# Fitting a nanobody to a helical face of glutaredoxin

This site on a glutaredoxin from Actinomycetota sets nonpolar side chains beside charged and polar ones, mostly on helices. A binder has to cover the nonpolar surface while offering hydrogen-bond partners to any polar groups it cuts off from water. The structures and binding effects described here were all computed, not measured.

Target sequence: MRDGSVMEIVLLSQDHCKWCDDAKAILERITPAYPASFVVVDLDSAAGRELAARGGVLFPPGLFIDGDLFSYGRLSQRKLARELDQQLSNRDQR

Starting nanobody: QVQLVESGGGLVQPGRSLRLSCAASGYIASLYTRAWYRQAPGKQRELVASITRNGRANYADSVKGRFTISRDNGKNTVYLQMNSLKPEDTAVYYCNVLAYDYWGQGTQVTVSS

Predicted complex (target, then binder):
Amino acid sequence: MRDGSVMEIVLLSQDHCKWCDDAKAILERITPAYPASFVVVDLDSAAGRELAARGGVLFPPGLFIDGDLFSYGRLSQRKLARELDQQLSNRDQR
Amino acid sequence: QVQLVESGGGLVQPGRSLRLSCAASGYIASLYTRAWYRQAPGKQRELVASITRNGRANYADSVKGRFTISRDNGKNTVYLQMNSLKPEDTAVYYCNVLAYDYWGQGTQVTVSS
């Protein structure tokens, strides 16, 4: 079963944030291997603050997949890649 | 523990084809996306192609239409068919399972007249 939709990832990030820098590097490395794209939103922007509040992000980085909070704080590549694999598997079962 | 072994690299003339193989030891690798990355001297490692456990493929723009990724879960092996090879395809090609951050040792592809 083919599904042409691209998973959309949002990374809430701040300057001077090591875990944010690490998360960006993870996303740059692995999202090309999936039907996924990501954008970085500045947590200190109006849009970033609103998203953090709605999503329950207590400290950066925050990561959303298709609008749903995936994690905040230190990002795990292994957990993210496993989640992306699971979501694709779920789509194929439909 | 998962081991990944790449093979099929070599020296070929522009316009020729090569087929790379990535055999995994252990079935857990068949549960997750397998990807081919490549790294030319002095450059960063870049995605070439990926394939999900259900066979959905994704390709870098630079190889679309020329490269085809496939998998045979019965043999726990992923293949990269590389057609119409160009000098800029010269690199070490690496196989990877991103969900476990496992990499093979790489296989050299050189495209030169």

Numbering runs sequentially along each chain and follows no antibody scheme. At the start, the nanobody's framework and CDR2 met the target stretch from Arg29 to Ala33, and CDR2 also reached target Asp92. CDR1 lay against target Tyr34, Arg82 and Asp85, and CDR3 against target Ile30, Gln77 and Arg82. A script made each design by changing the template, meaning the best design so far.

## The loops facing the target's helices

Leu98Ile was predicted to be unfavorable for binding. In CDR3, the leucine had rested on target Ile30 while its backbone hydrogen-bonded to target Gln77. With isoleucine, the nanobody could not be placed reliably. Isoleucine is similarly nonpolar but branches closer to the backbone, so shape may have mattered here.

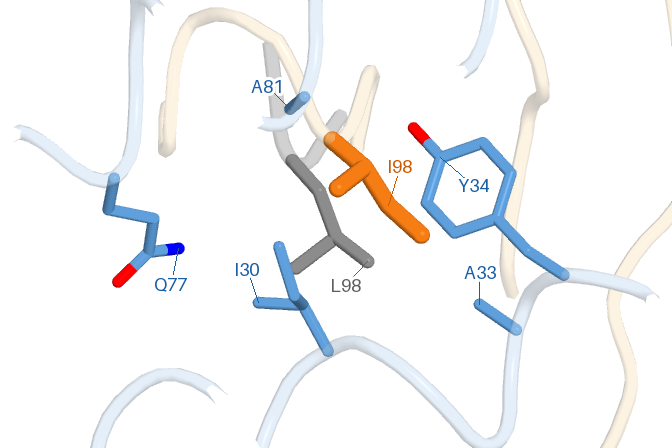
Leu98Ile near target Ile30 and Gln77, with the old side chain gray, the new one orange and target residues blue. Only one of the repeated predictions is pictured each time, with dashes for its possible hydrogen bonds; the text counts only contacts that most of the models share.

Once Thr33Val/Ser50Gln was introduced, the modelled interaction weakened. Thr33 in CDR1 had touched target Tyr34 and bonded to target Asp85 through both backbone and side chain, while Ser50 in CDR2 had bonded to the backbone of target Ala33. No dependable complex emerged. Valine lacks the hydroxyl and glutamine needs more room, so either could have been responsible.

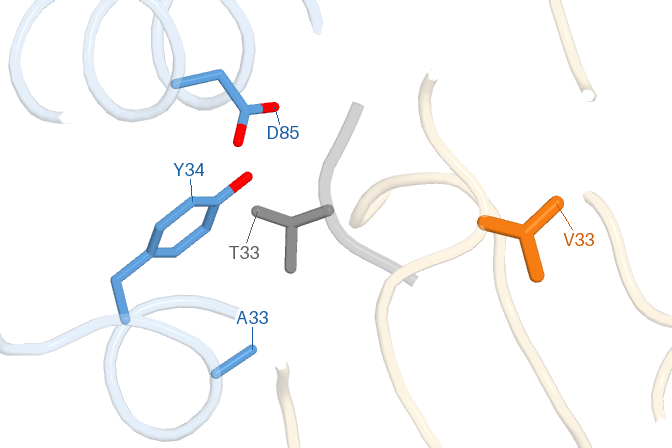
Thr33Val, overlaid on the template's pose, near target Tyr34 and Asp85.

Thr52Ser/Ala99Glu rendered the binder less potent than the template in the prediction. Thr52 in CDR2 had only grazed target Leu88, and Ala99 in CDR3 had used its backbone to bond to target Arg82. A glutamate might seem a natural partner for that arginine, but the pose was too uncertain to show any pairing.

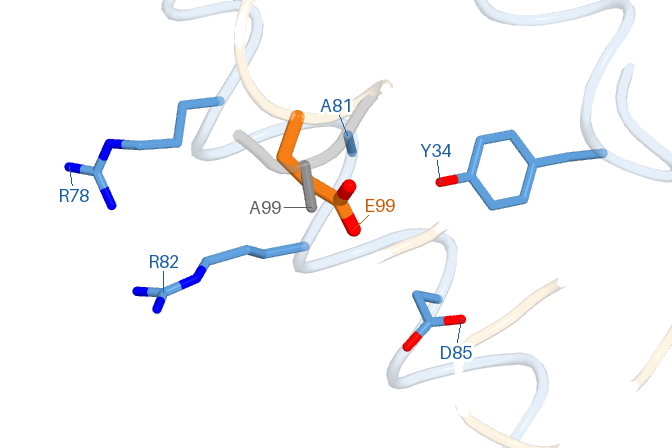
Ala99Glu near target Ala81, Arg82 and Asp85.

With Ser50Thr swapped in, the nanobody ended up a weaker predicted binder. The serine had nestled against target Ala33 and bonded to its backbone. Threonine keeps the hydroxyl, which suggests that its extra methyl group crowded this spot, although no trustworthy structure confirmed it.

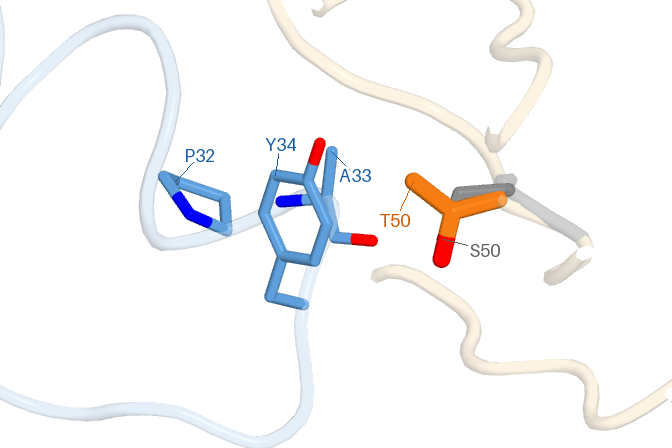
Ser50Thr, overlaid on the template's pose, near target Pro32 and Ala33.

Tyr32Asn/Asn54Glu was computed to be unfavorable for binding. The CDR1 tyrosine had lain across target Arg82 and Asp85, and the CDR2 asparagine had hydrogen-bonded to target Asp92. The new contacts were unresolved. Losing the ring or bringing two acids together could each have been costly.

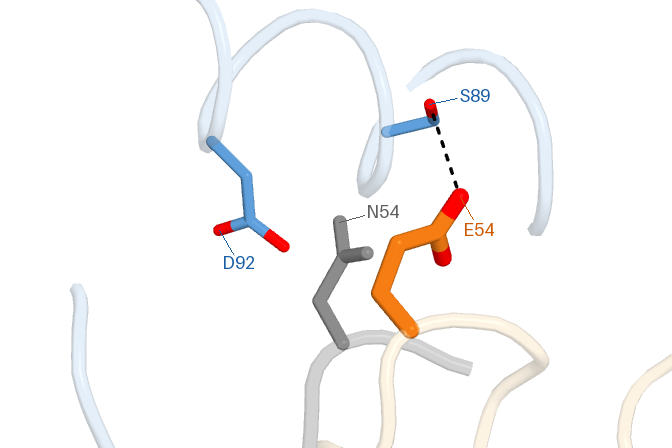
Asn54Glu near target Ser89 and Asp92.

## The nonpolar surface around target Tyr34

Once Thr52Leu/Tyr100Phe was introduced, the predicted interaction strengthened. Where threonine had merely brushed target Leu88, the CDR2 leucine settled against target Tyr34, Pro35 and Leu88. In CDR3, phenylalanine kept the tyrosine's contact with target Arg82, though binder Leu98 lost its backbone bond to target Gln77. Added nonpolar burial is a plausible reason for the gain, but neither change was tried alone. This design became the template.

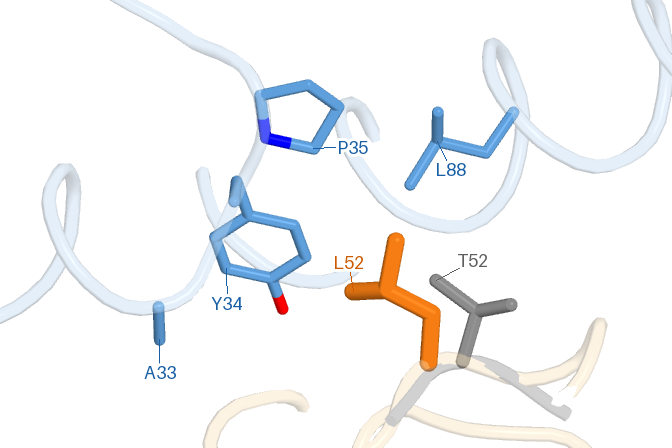
Thr52Leu near target Tyr34, Pro35 and Leu88.

Leu98Asn was predicted to render the binder far less potent than the new template. There, the leucine had covered target Ile30 and Tyr34. Asparagine gave no convincing complex, perhaps because a polar amide gains little by leaving water for such a surface.

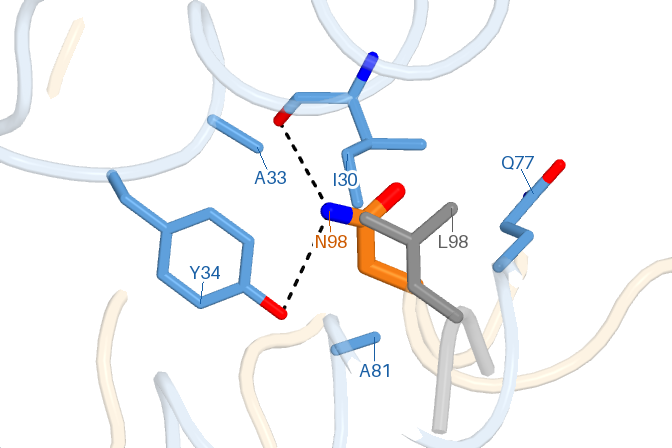
Leu98Asn near target Ile30 and Tyr34.

Swapping in Thr33Ser/Asp101Asn left a much weaker binder in the model. Binder Thr33 had linked target Tyr34 and Asp85, and Asp101 in CDR3 had hydrogen-bonded to target Gln77. Both changes look conservative, removing a methyl group and a charge respectively, yet together they left the binding mode undefined.

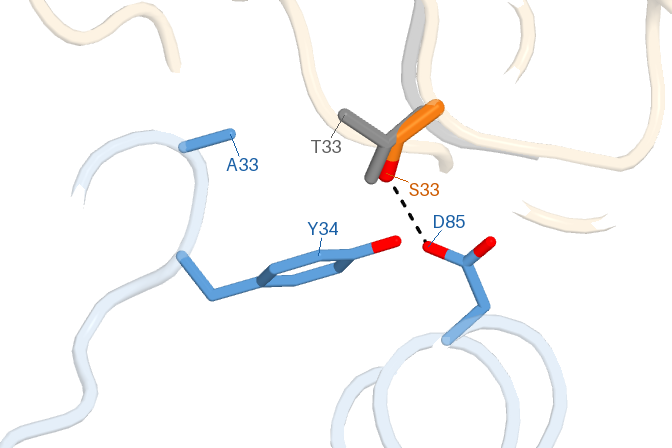
Thr33Ser near target Tyr34 and Asp85.

Asn54Lys/Leu98Arg was strongly unfavorable for predicted binding. Binder Asn54 had by now scarcely reached target Asp92, whereas Leu98 sat on target Ile30 and Tyr34. No reliable pose was found. Placing a long, charged arginine on that nonpolar patch seems the likelier problem, although the pair did not isolate it.

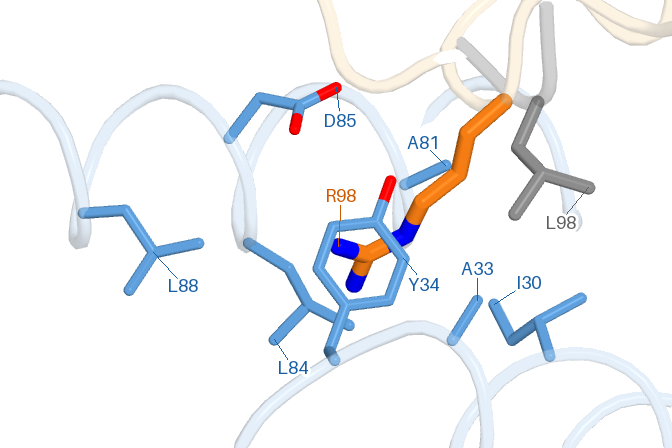
Leu98Arg, overlaid on the template's pose, near target Ile30, Tyr34 and Asp85.

After Leu52Tyr/Arg56Leu was introduced, the computed interaction persisted at about the same strength. In CDR2, the tyrosine kept contact with target Pro35 and Leu88 but not Tyr34, and Leu56 gave up the arginine's contact with Pro35. Binder Asn58 gained a bond to the backbone of target Pro32. These shifts may have cancelled out, and the template was kept.

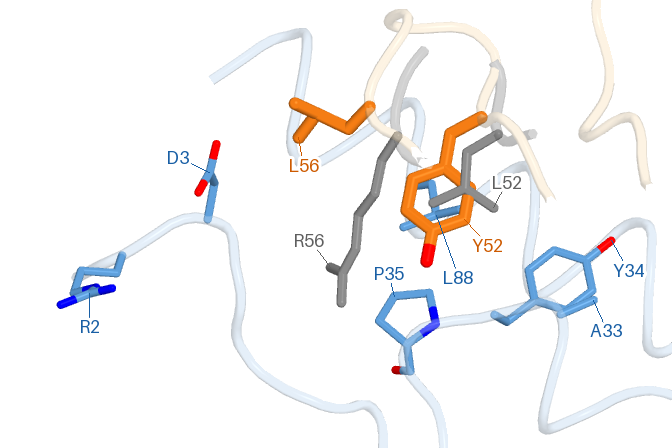
Leu52Tyr/Arg56Leu near target Tyr34, Pro35 and Leu88.

## CDR1 and the helix carrying target Asp85

Thr33Tyr/Arg56Glu made the binder far less potent, according to the prediction. Binder Thr33 had been hydrogen-bonded to target Asp85, and Arg56 had leaned on target Pro35. The variant had no clear placement. A bulky tyrosine probably could not put its hydroxyl where threonine's had been, though the charge reversal may also have contributed.

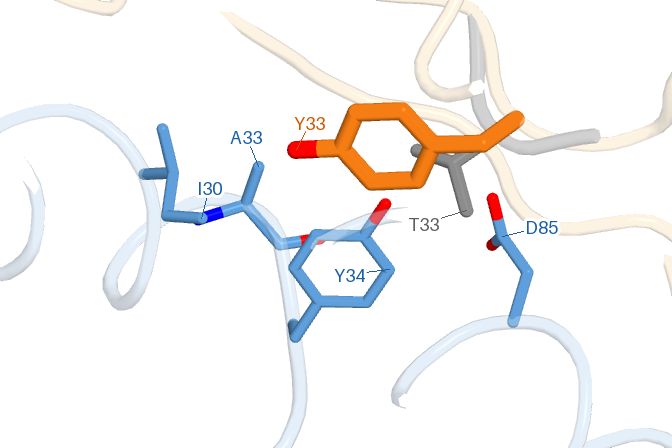
Thr33Tyr, overlaid on the template's pose, near target Tyr34 and Asp85.

With Tyr32Arg/Arg56Asn swapped in, the nanobody was expected to bind much more weakly. The tyrosine ring had rested against target Asp85, and the original arginine against target Pro35. A new arginine at position 32 might pair with Asp85, but it would also approach the positive target Arg82. The model was too uncertain to settle the cause.

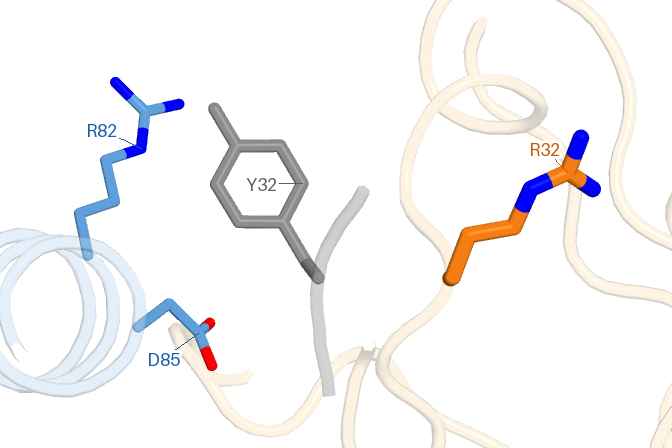
Tyr32Arg, overlaid on the template's pose, near target Arg82 and Asp85.

Leu31Lys was predicted to be favorable for binding. This CDR1 leucine had made no lasting contact, whereas lysine hydrogen-bonded to target Gln86. Binder Arg53 also gained contact with target Ser89 and a salt bridge to target Asp92. A long side chain with a charged tip apparently suited this polar edge of the helix. The change was carried forward into the template.

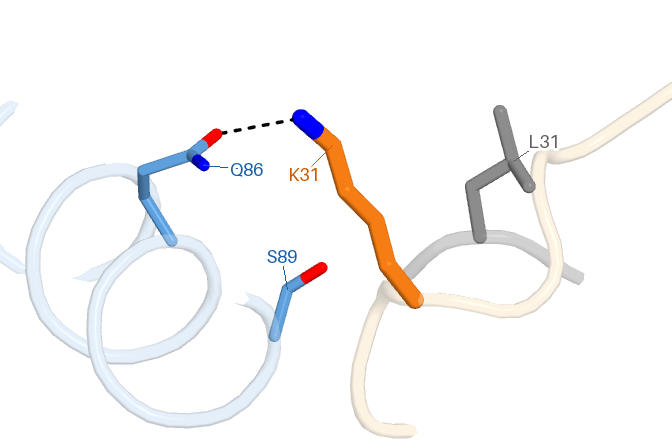
Leu31Lys near target Gln86 and Ser89.

Once Lys31Asn/Leu98Trp was introduced, the modelled interaction weakened sharply. The changes replaced the lysine bonded to target Gln86 and the leucine lying on target Ile30, and no credible complex remained. Asparagine may have been too short for the first role, or tryptophan too large for the second.

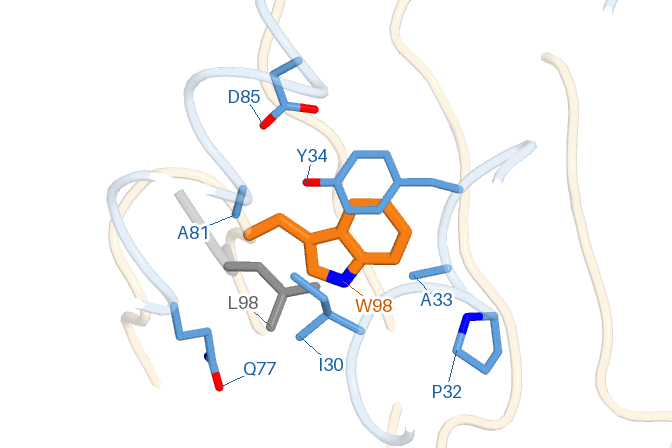
Leu98Trp, overlaid on the template's pose, near target Ile30, Tyr34 and Ala81.

## CDR2 between target Ala33 and Asp92

Ser50Phe/Arg53Lys rendered the binder far less potent than the template in the computation. The serine had bonded to the backbone of target Ala33, and the arginine had touched target Ser89 and paired with Asp92. The resulting pose was unreliable. Lysine keeps the charge, so suspicion falls more naturally on the large ring that replaced a small hydroxyl, though neither change was isolated.

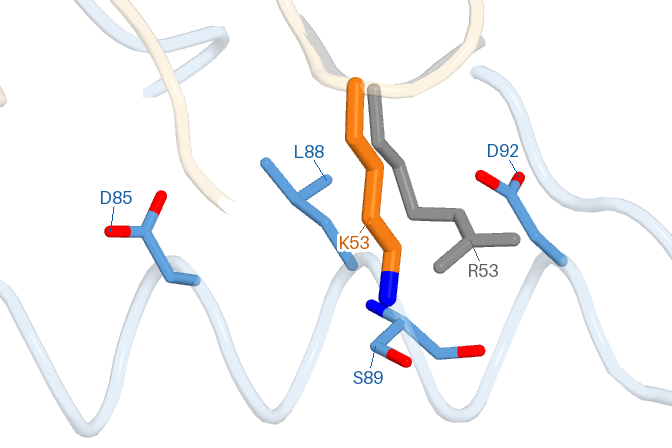
Arg53Lys, overlaid on the template's pose, near target Ser89 and Asp92.

Swapping in Arg53Asn/Asn54Lys gave a stronger predicted binder. Asn53 replaced the salt bridge to target Asp92 with a hydrogen bond. Lys54 lay against that same aspartate and bonded to its backbone, where asparagine had hardly reached. Binder Arg56 regained contact with target Pro35, while framework Tyr37 lost its packing against target Arg29.

The two new side chains may have gripped target Asp92 better as a pair, and both entered the template. Their success also suggests that Leu98Arg was the liability in the earlier design containing Asn54Lys.

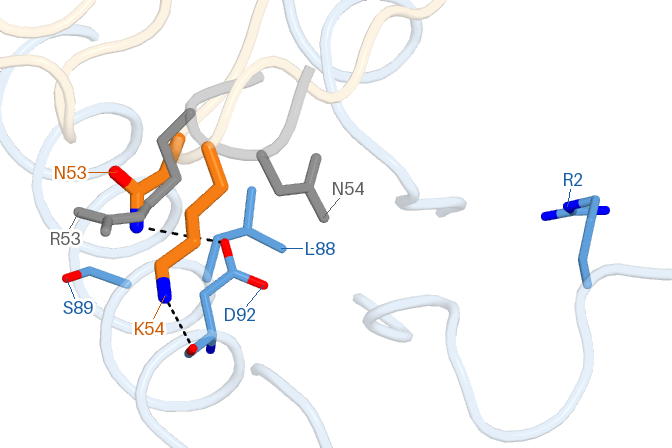
Arg53Asn/Asn54Lys near target Ser89 and Asp92.

Leu52Asp/Phe100Tyr was unfavorable for binding in the model. The leucine had covered target Pro35 and Leu88, but aspartate only skimmed Leu88, as might be expected of a charge beside nonpolar groups. Tyr100 made glancing contact with target Arg78 and Arg82, where phenylalanine had rested on Arg82.

Elsewhere, binder Asn53 and Lys54 lost their bonds to target Asp92, and Lys31 left target Ser89. New contacts, including a salt bridge from binder Arg56 to target Asp92, apparently did not compensate.

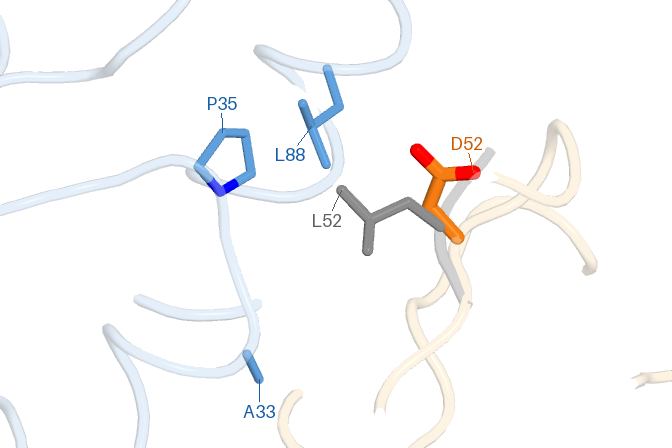
Leu52Asp near target Pro35 and Leu88.

Once Leu52Ile/Asp101Tyr was introduced, the predicted interaction weakened greatly. Isoleucine held on to target Leu88 but not Pro35, which binder Arg56 also left. In CDR3, the aspartate's contact with target Arg78 gave way to a tyrosine contact with target Gln77. Uncovering the proline may have hurt, but these modest shifts do not fully explain so large a drop.

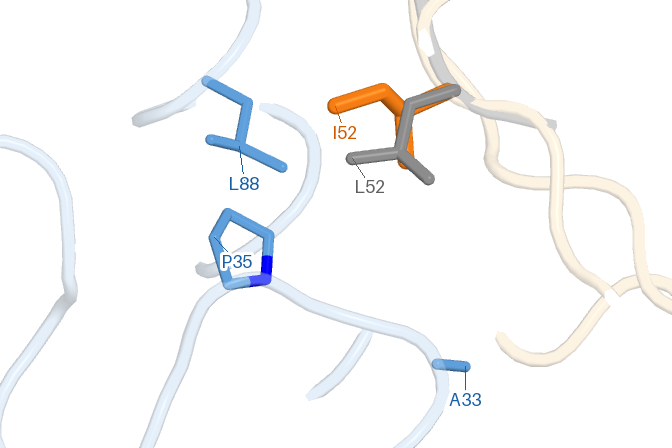
Leu52Ile near target Pro35 and Leu88.

Ser50Asn/Phe100Leu was expected to leave the binder far less potent than the template. The serine had fitted against target Ala33, and the phenylalanine against target Arg82. No dependable arrangement was found. Crowding at position 50 would fit every other replacement tried there, though losing the aromatic face beside the arginine could also have mattered.

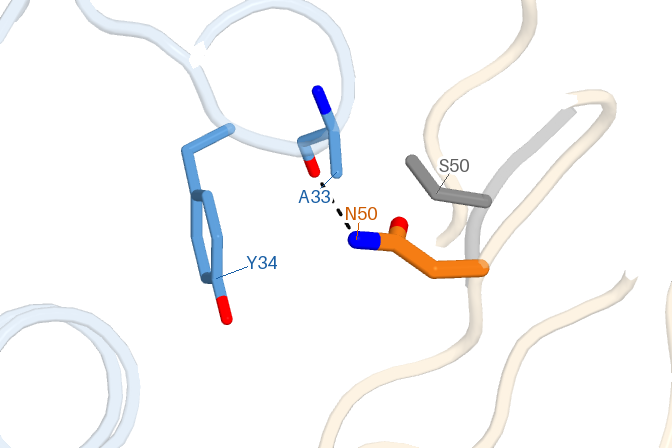
Ser50Asn near target Ala33 and Tyr34.

## The interface as a whole

The best design carried Leu31Lys/Thr52Leu/Arg53Asn/Asn54Lys/Tyr100Phe. It was predicted to bind far better than the starting nanobody, and its interface was modelled with confidence.

Final sequence: QVQLVESGGGLVQPGRSLRLSCAASGYIASKYTRAWYRQAPGKQRELVASILNKGRANYADSVKGRFTISRDNGKNTVYLQMNSLKPEDTAVYYCNVLAFDYWGQGTQVTVSS

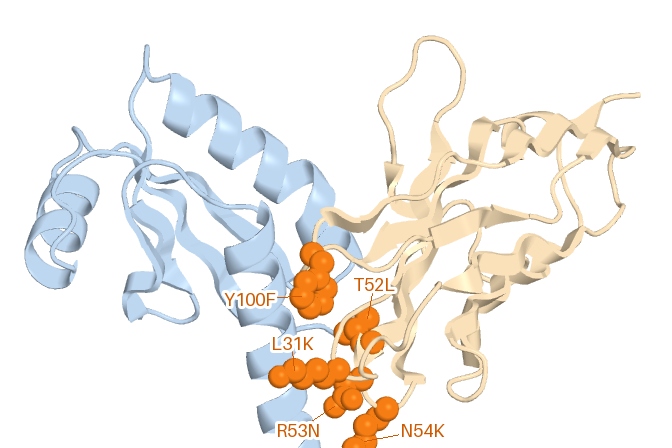
The final complex, with the target pale blue, the binder pale orange and side chains that differ from the start as orange spheres.

The predictions favor keeping three original binder residues: Thr33 against target Tyr34 and Asp85, the small Ser50 against the backbone of target Ala33, and Leu98 on target Ile30. Every design that altered one of them fared worse, although Thr33 was never changed alone. Framework Tyr37 and Leu47, with Asn58 in CDR2, hold the neighboring stretch from target Arg29 to Ala33.

Around these, the predictions favor a sizeable nonpolar side chain at binder position 52 that spans target Pro35 and Leu88, and aromatic rings at 32 and 100 beside target Asp85 and Arg82. At the polar edge, they favor lysine at 31 reaching target Gln86, and asparagine at 53 with lysine at 54 around target Asp92. Most of these preferences rest on paired changes.

The clearest things to avoid are extra bulk at binder position 50 and altered shape or polarity at 98. Less certainly, the predictions also disfavor acids at 52, 54 and 99, and the replacement of Asp101.